A nanobody against ribosomal protein uL18

The starting design is a 122-residue nanobody that rests its CDR2 and CDR3 loops against helices, a strand and a loop of uL18, a protein of the large ribosomal subunit. All structures and outcomes here are computed estimates, not measurements.

Target: MMNAKALYKKKALRDRRKLRIKSKLLGDALRPRVSVFRSNRYFYAQAIDDVKQSTITHIDGRKMGFKNTQEDAKKLGALFAEELKKAGIERAVYDRNGYLYHGVVAAFAESLRENGIAL

Starting design: DVQLVESGGGLVQPGGSLRLSCAASGFTFRRYVMGWFRQAPGKEREFIGAITGSLNITWYAYSEKGRFTISRDNSKNTLYLQMNSLRPEDTAVYYCAALNTVNVDDLEYAYWGQGTLVTVSS

Numbering is sequential along each chain, not by an antibody scheme, and all mutations are in the binder. In CDR2, Ile57 lies against target Lys75 and Leu79, and Trp59 against target Met64, Phe66 and Leu79. In CDR3, Val102 touches target Met64 and Glu83, and both its backbone and Thr101 hydrogen-bond to that glutamate. The binder's Asn100 and Asn103 hydrogen-bond to target Lys86 and His58 respectively, and its Asp105 forms a salt bridge with target Lys63. Each candidate is compared with the working design, the best so far.

Can T101E be regarded as beneficial for engaging the target?

Prediction: No, it is highly detrimental. The nanobody no longer finds a reliable pose. Thr101 bonds to target Glu83, so a glutamate here probably turns attraction into repulsion.

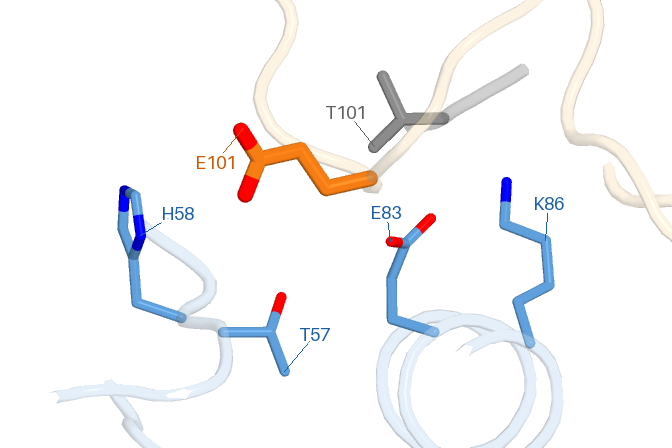
T101E near target His58, Glu83 and Lys86, with the old side chain gray, the new one orange and target residues blue. Throughout, dashed lines are the polar contacts of just the one model drawn; the text goes by what most predictions agree on, which may be fewer bonds.

Could you say whether N100S is a favourable change?

Prediction: No, very unfavourable. The binder's placement becomes uncertain. Asn100 bonds to target Lys86 through its backbone, which serine also has, so the contacts do not explain this.

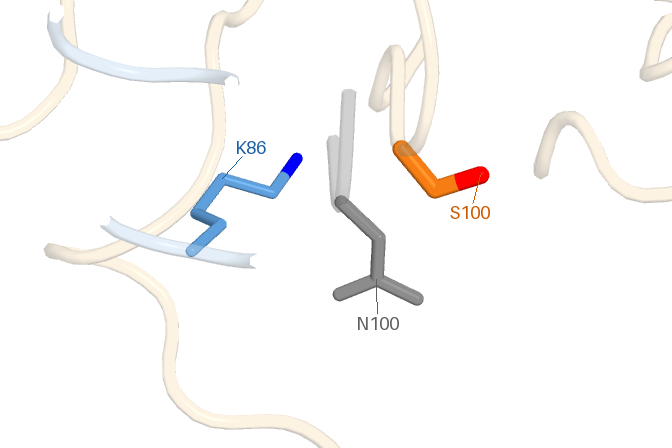
N100S beside target Lys86.

Say we engineer R31Y into the binder. Gain, loss, or no real change?

Prediction: A large loss. No dependable pose emerges, although Arg31 in CDR1 has no lasting target contact to lose. The cause is unclear.

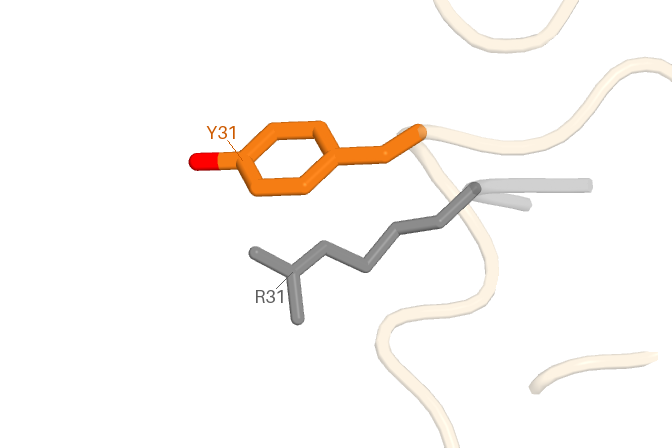
R31Y, with no target residue close enough to draw.

Which label fits N103V: beneficial, detrimental, or neutral?

Prediction: Strongly detrimental. Asn103 leans on target His58 and hydrogen-bonds to its backbone. Valine's side chain cannot make that bond, which may be why the complex is no longer well defined.

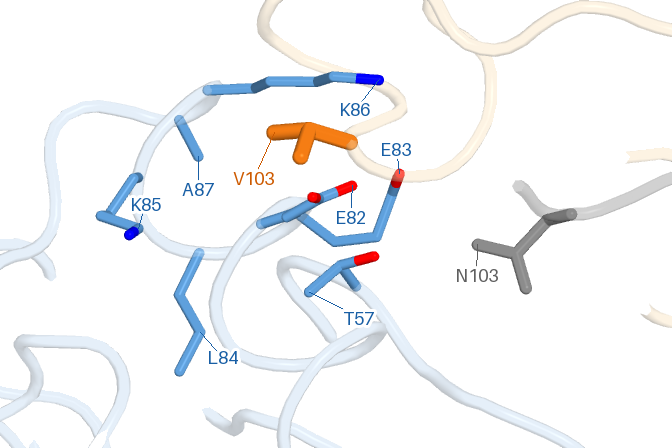
N103V laid onto the earlier pose, near target Thr57, Glu83 and Lys86.

Does T52H push affinity up or down?

Prediction: Up, by a lot. Thr52 in CDR2 only grazes target Leu79 and Glu82, whereas histidine settles against both, as binder Leu55 now does too. The larger ring plausibly helps seat this loop on the helix. T52H enters the working design.

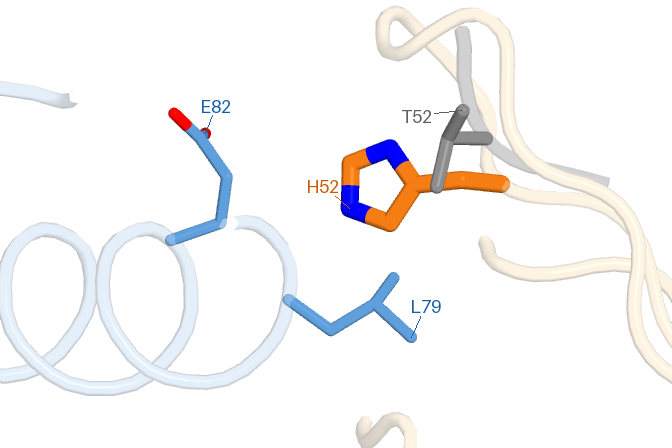
T52H beside target Leu79 and Glu82.

Can I57W+W59E+V102F+D105W be regarded as beneficial?

Prediction: No, it is highly detrimental. No convincing pose remains. Binder Ile57, Trp59 and Val102 cover the hydrophobic patch around target Leu79, and binder Asp105 pairs with target Lys63. Crowding, a buried charge and the missing salt bridge could all contribute, but cannot be separated.

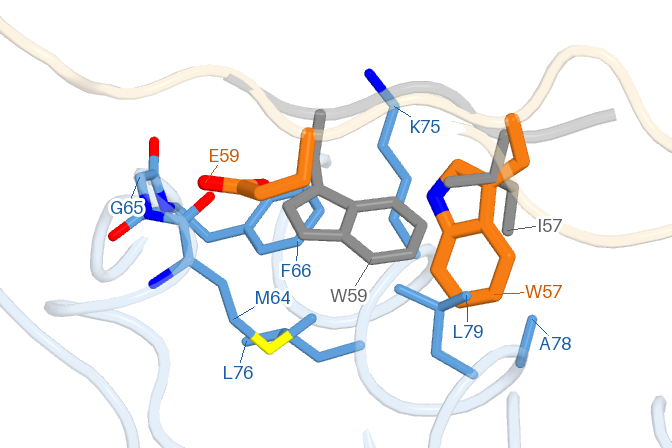
I57W+W59E laid onto the earlier pose, near target Met64, Phe66, Lys75 and Leu79.

Is G53L a favourable change for binding?

Prediction: Yes, favourable. Neither residue at this CDR2 position holds on to the target, so the effect is presumably indirect, perhaps through loop shape. Framework Tyr60 gains a backbone-to-backbone hydrogen bond with target Gly65, while binder Asn103 stops leaning on target His58. G53L is carried forward.

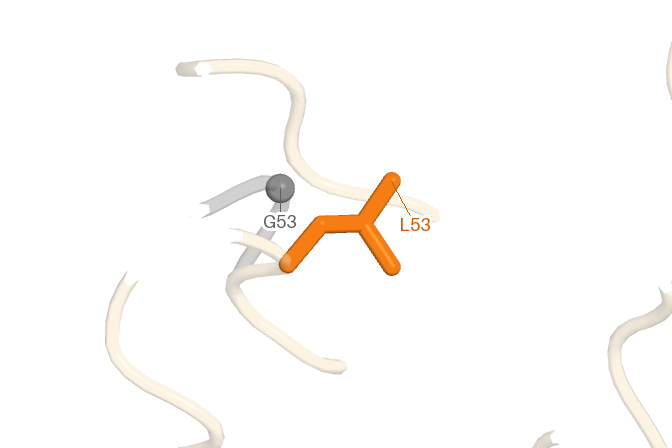
G53L, with no target residue in drawing range.

Say we introduce R30S. Gain, loss, or no real change?

Prediction: No real change. Neither arginine nor serine at this CDR1 site engages the target consistently. Arg30 stays.

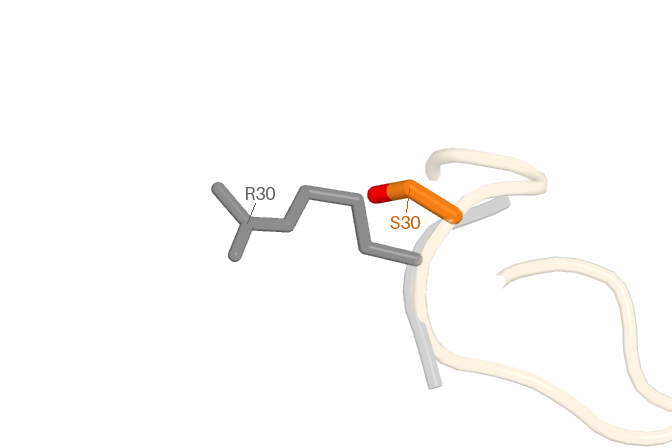
R30S, with no target residue near enough to show.

Is H52D beneficial, detrimental, or neutral?

Prediction: Strongly detrimental. His52 rests on target Leu79, and with aspartate the pose becomes unreliable. A negative charge probably sits badly next to that leucine and target Glu82.

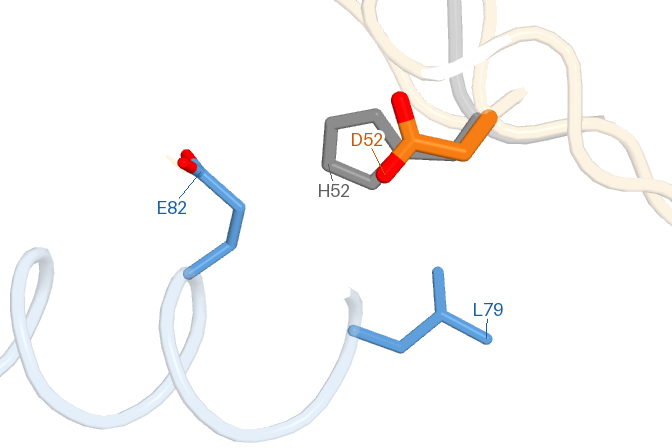
H52D laid onto the earlier pose, beside target Leu79 and Glu82.

Which way does F29S+S54R+D105E+Y109N move affinity?

Prediction: Up. In CDR2, Arg54 forms a salt bridge with target Glu82, where serine had no regular partner. Glu105 keeps the bridge to target Lys63, and binder Asn103 leans on target His58 again. Positions 29 in CDR1 and 109 in CDR3 make no lasting contact before or after. The new charge pair is a plausible contributor, but no mutation is tested alone. All four join the working design.

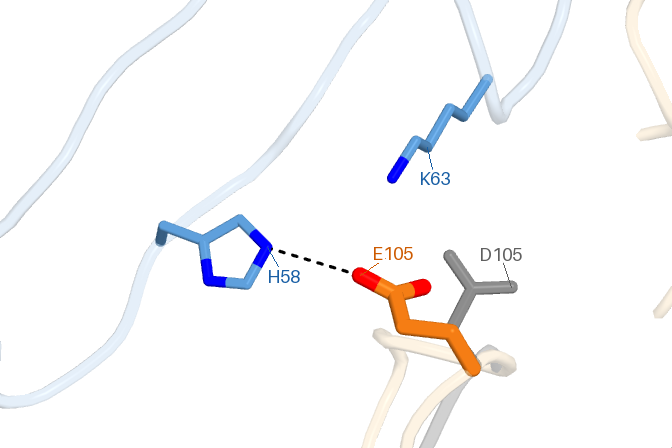
D105E near target His58 and Lys63.

Can T58I be regarded as beneficial?

Prediction: No, it is inconsequential. Threonine and isoleucine at this CDR2 position both merely brush target Phe66. The binder keeps Thr58.

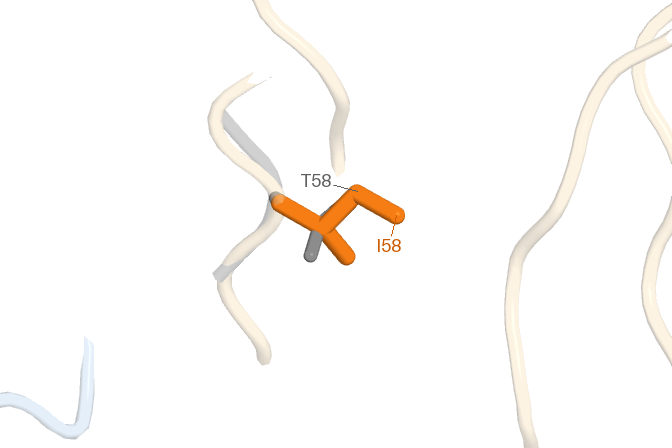
T58I, with no target residue close enough to draw.

Would you call N100H favourable?

Prediction: Neutral, neither favourable nor harmful. Histidine preserves the backbone hydrogen bond to target Lys86, though why it is tolerated when serine was not in the starting design is unexplained. Asn100 stays.

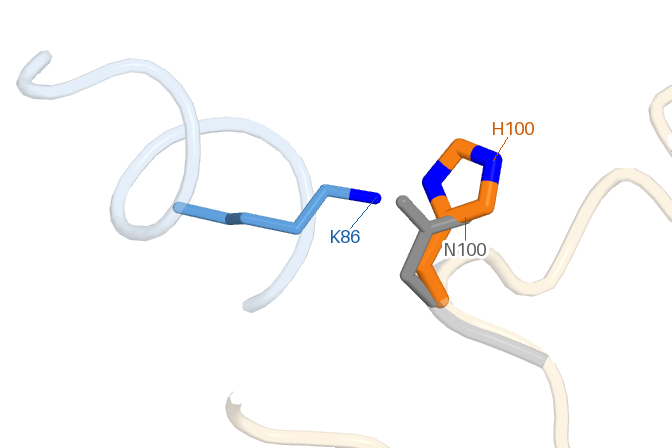
N100H beside target Lys86.

Say we make H52S. Gain, loss, or no real change?

Prediction: No real change. Serine gives up histidine's fit against target Leu79 and Glu82, only skimming the leucine. The backbone of binder Arg31 gains a hydrogen bond to target Lys86, while binder Arg54 nears the like-charged target Lys85. The ring may matter less now that Arg54 also anchors the loop. His52 is retained.

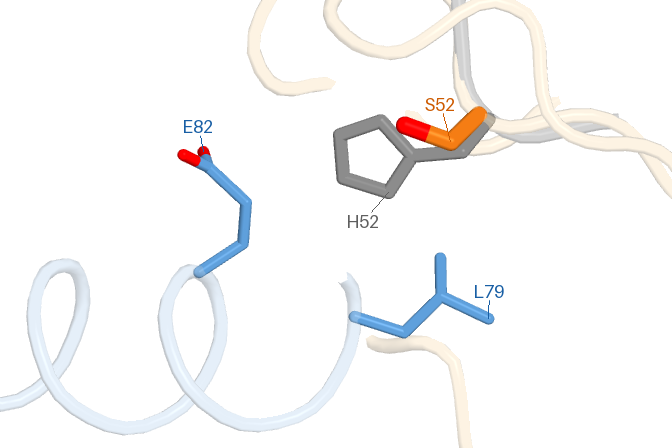
H52S beside target Leu79 and Glu82.

Which label suits V102M: beneficial, detrimental, or neutral?

Prediction: Detrimental. Methionine keeps valine's contacts with target Ile59, Leu79 and Glu83 but loses Met64. Binder Asn103 lets go of target His58, binder His52 leaves target Glu82, and binder Arg54 approaches target Lys85. The longer side chain seems to unsettle its neighbours, and Val102 stays.

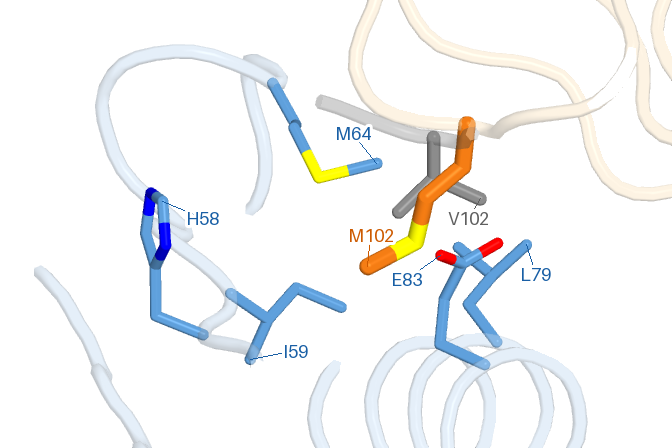
V102M among target His58, Ile59, Met64, Leu79 and Glu83.

Does L55F send affinity up or down?

Prediction: Down. Leu55 in CDR2 nestles against target Ala78, Leu79 and Glu82. Phenylalanine trades Leu79 for target Asn115, and binder His52 loses target Glu82. The ring probably fits the hydrophobic patch less well, and Leu55 stays.

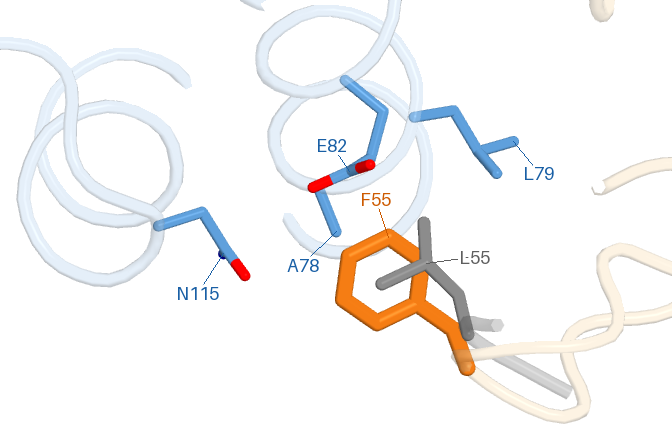
L55F near target Ala78, Leu79, Glu82 and Asn115.

Can N103F be considered beneficial?

Prediction: No, it is detrimental. Phenylalanine touches target His58 and Glu83 but forfeits the bond to the His58 backbone. Binder Tyr32 gains hydrogen bonds to target Glu83 and Lys86, yet binder Thr101 loses its own, and binder Val102 slips off target Met64 and Leu79. As with valine, the missing polar side chain appears costly. Asn103 remains.

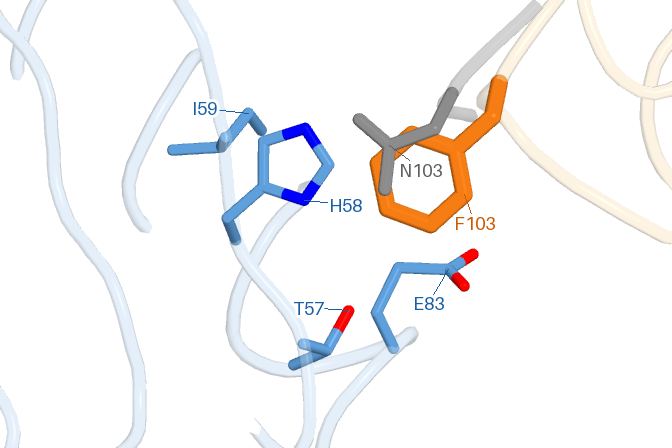
N103F near target Thr57, His58, Ile59 and Glu83.

Could you say whether R54N+W59M+T101N+V102R is favourable?

Prediction: No, very unfavourable. Asn54 loses the salt bridge to target Glu82, Met59 keeps only target Phe66, and Asn101 scarcely reaches target Glu83. Arg102 forms a salt bridge with that glutamate but gives up valine's hydrophobic contacts and backbone bond. Binder His52 and Asn103 also lose packing. The new charge pair apparently cannot repay these combined losses, and none of the mutations is kept.

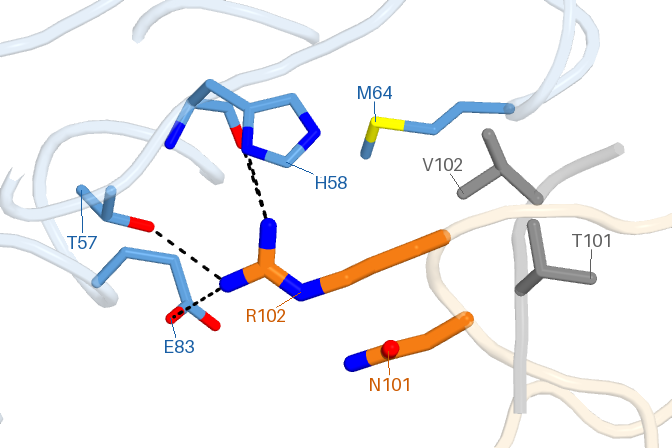
V102R+T101N, with the old binder laid onto the new pose, near target Thr57, His58, Met64 and Glu83.

The best design overall carries F29S+T52H+G53L+S54R+D105E+Y109N. It is predicted to be far better than the start, with a confidently modelled interface.

Final design: DVQLVESGGGLVQPGGSLRLSCAASGFTSRRYVMGWFRQAPGKEREFIGAIHLRLNITWYAYSEKGRFTISRDNSKNTLYLQMNSLRPEDTAVYYCAALNTVNVEDLENAYWGQGTLVTVSS

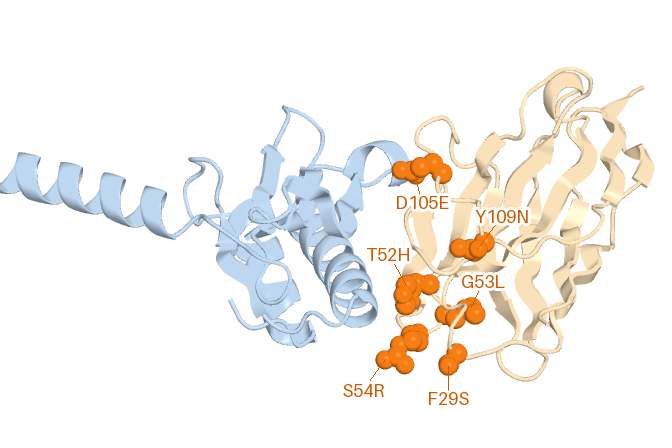
The final complex, with the target pale blue, the binder pale orange and side chains that differ from the start as orange spheres.

What does this target want from a binder?

The predictions favour hydrophobic cover for target Ile59, Met64, Phe66 and Leu79, supplied by binder Leu55, Ile57, Trp59 and a compact Val102. Around it they favour neutral hydrogen-bonding partners in CDR3: Thr101 for target Glu83, Asn103 for the backbone of target His58, and asparagine or histidine at 100, whose backbone meets target Lys86. The preferred design also matches charges, with arginine at 54 facing target Glu82 and an acidic side chain at 105 facing target Lys63. In CDR2, leucine at 53 appears to help indirectly, and histidine at 52 improves on threonine, although serine does about as well in the later design.

The predictions argue against acidic residues at binder positions 52 and 101, bulkier side chains at 55 and 102, and hydrophobic replacements at 103. They also disfavour N100S and R31Y, a reminder that a side chain can matter without any evident hold on the target.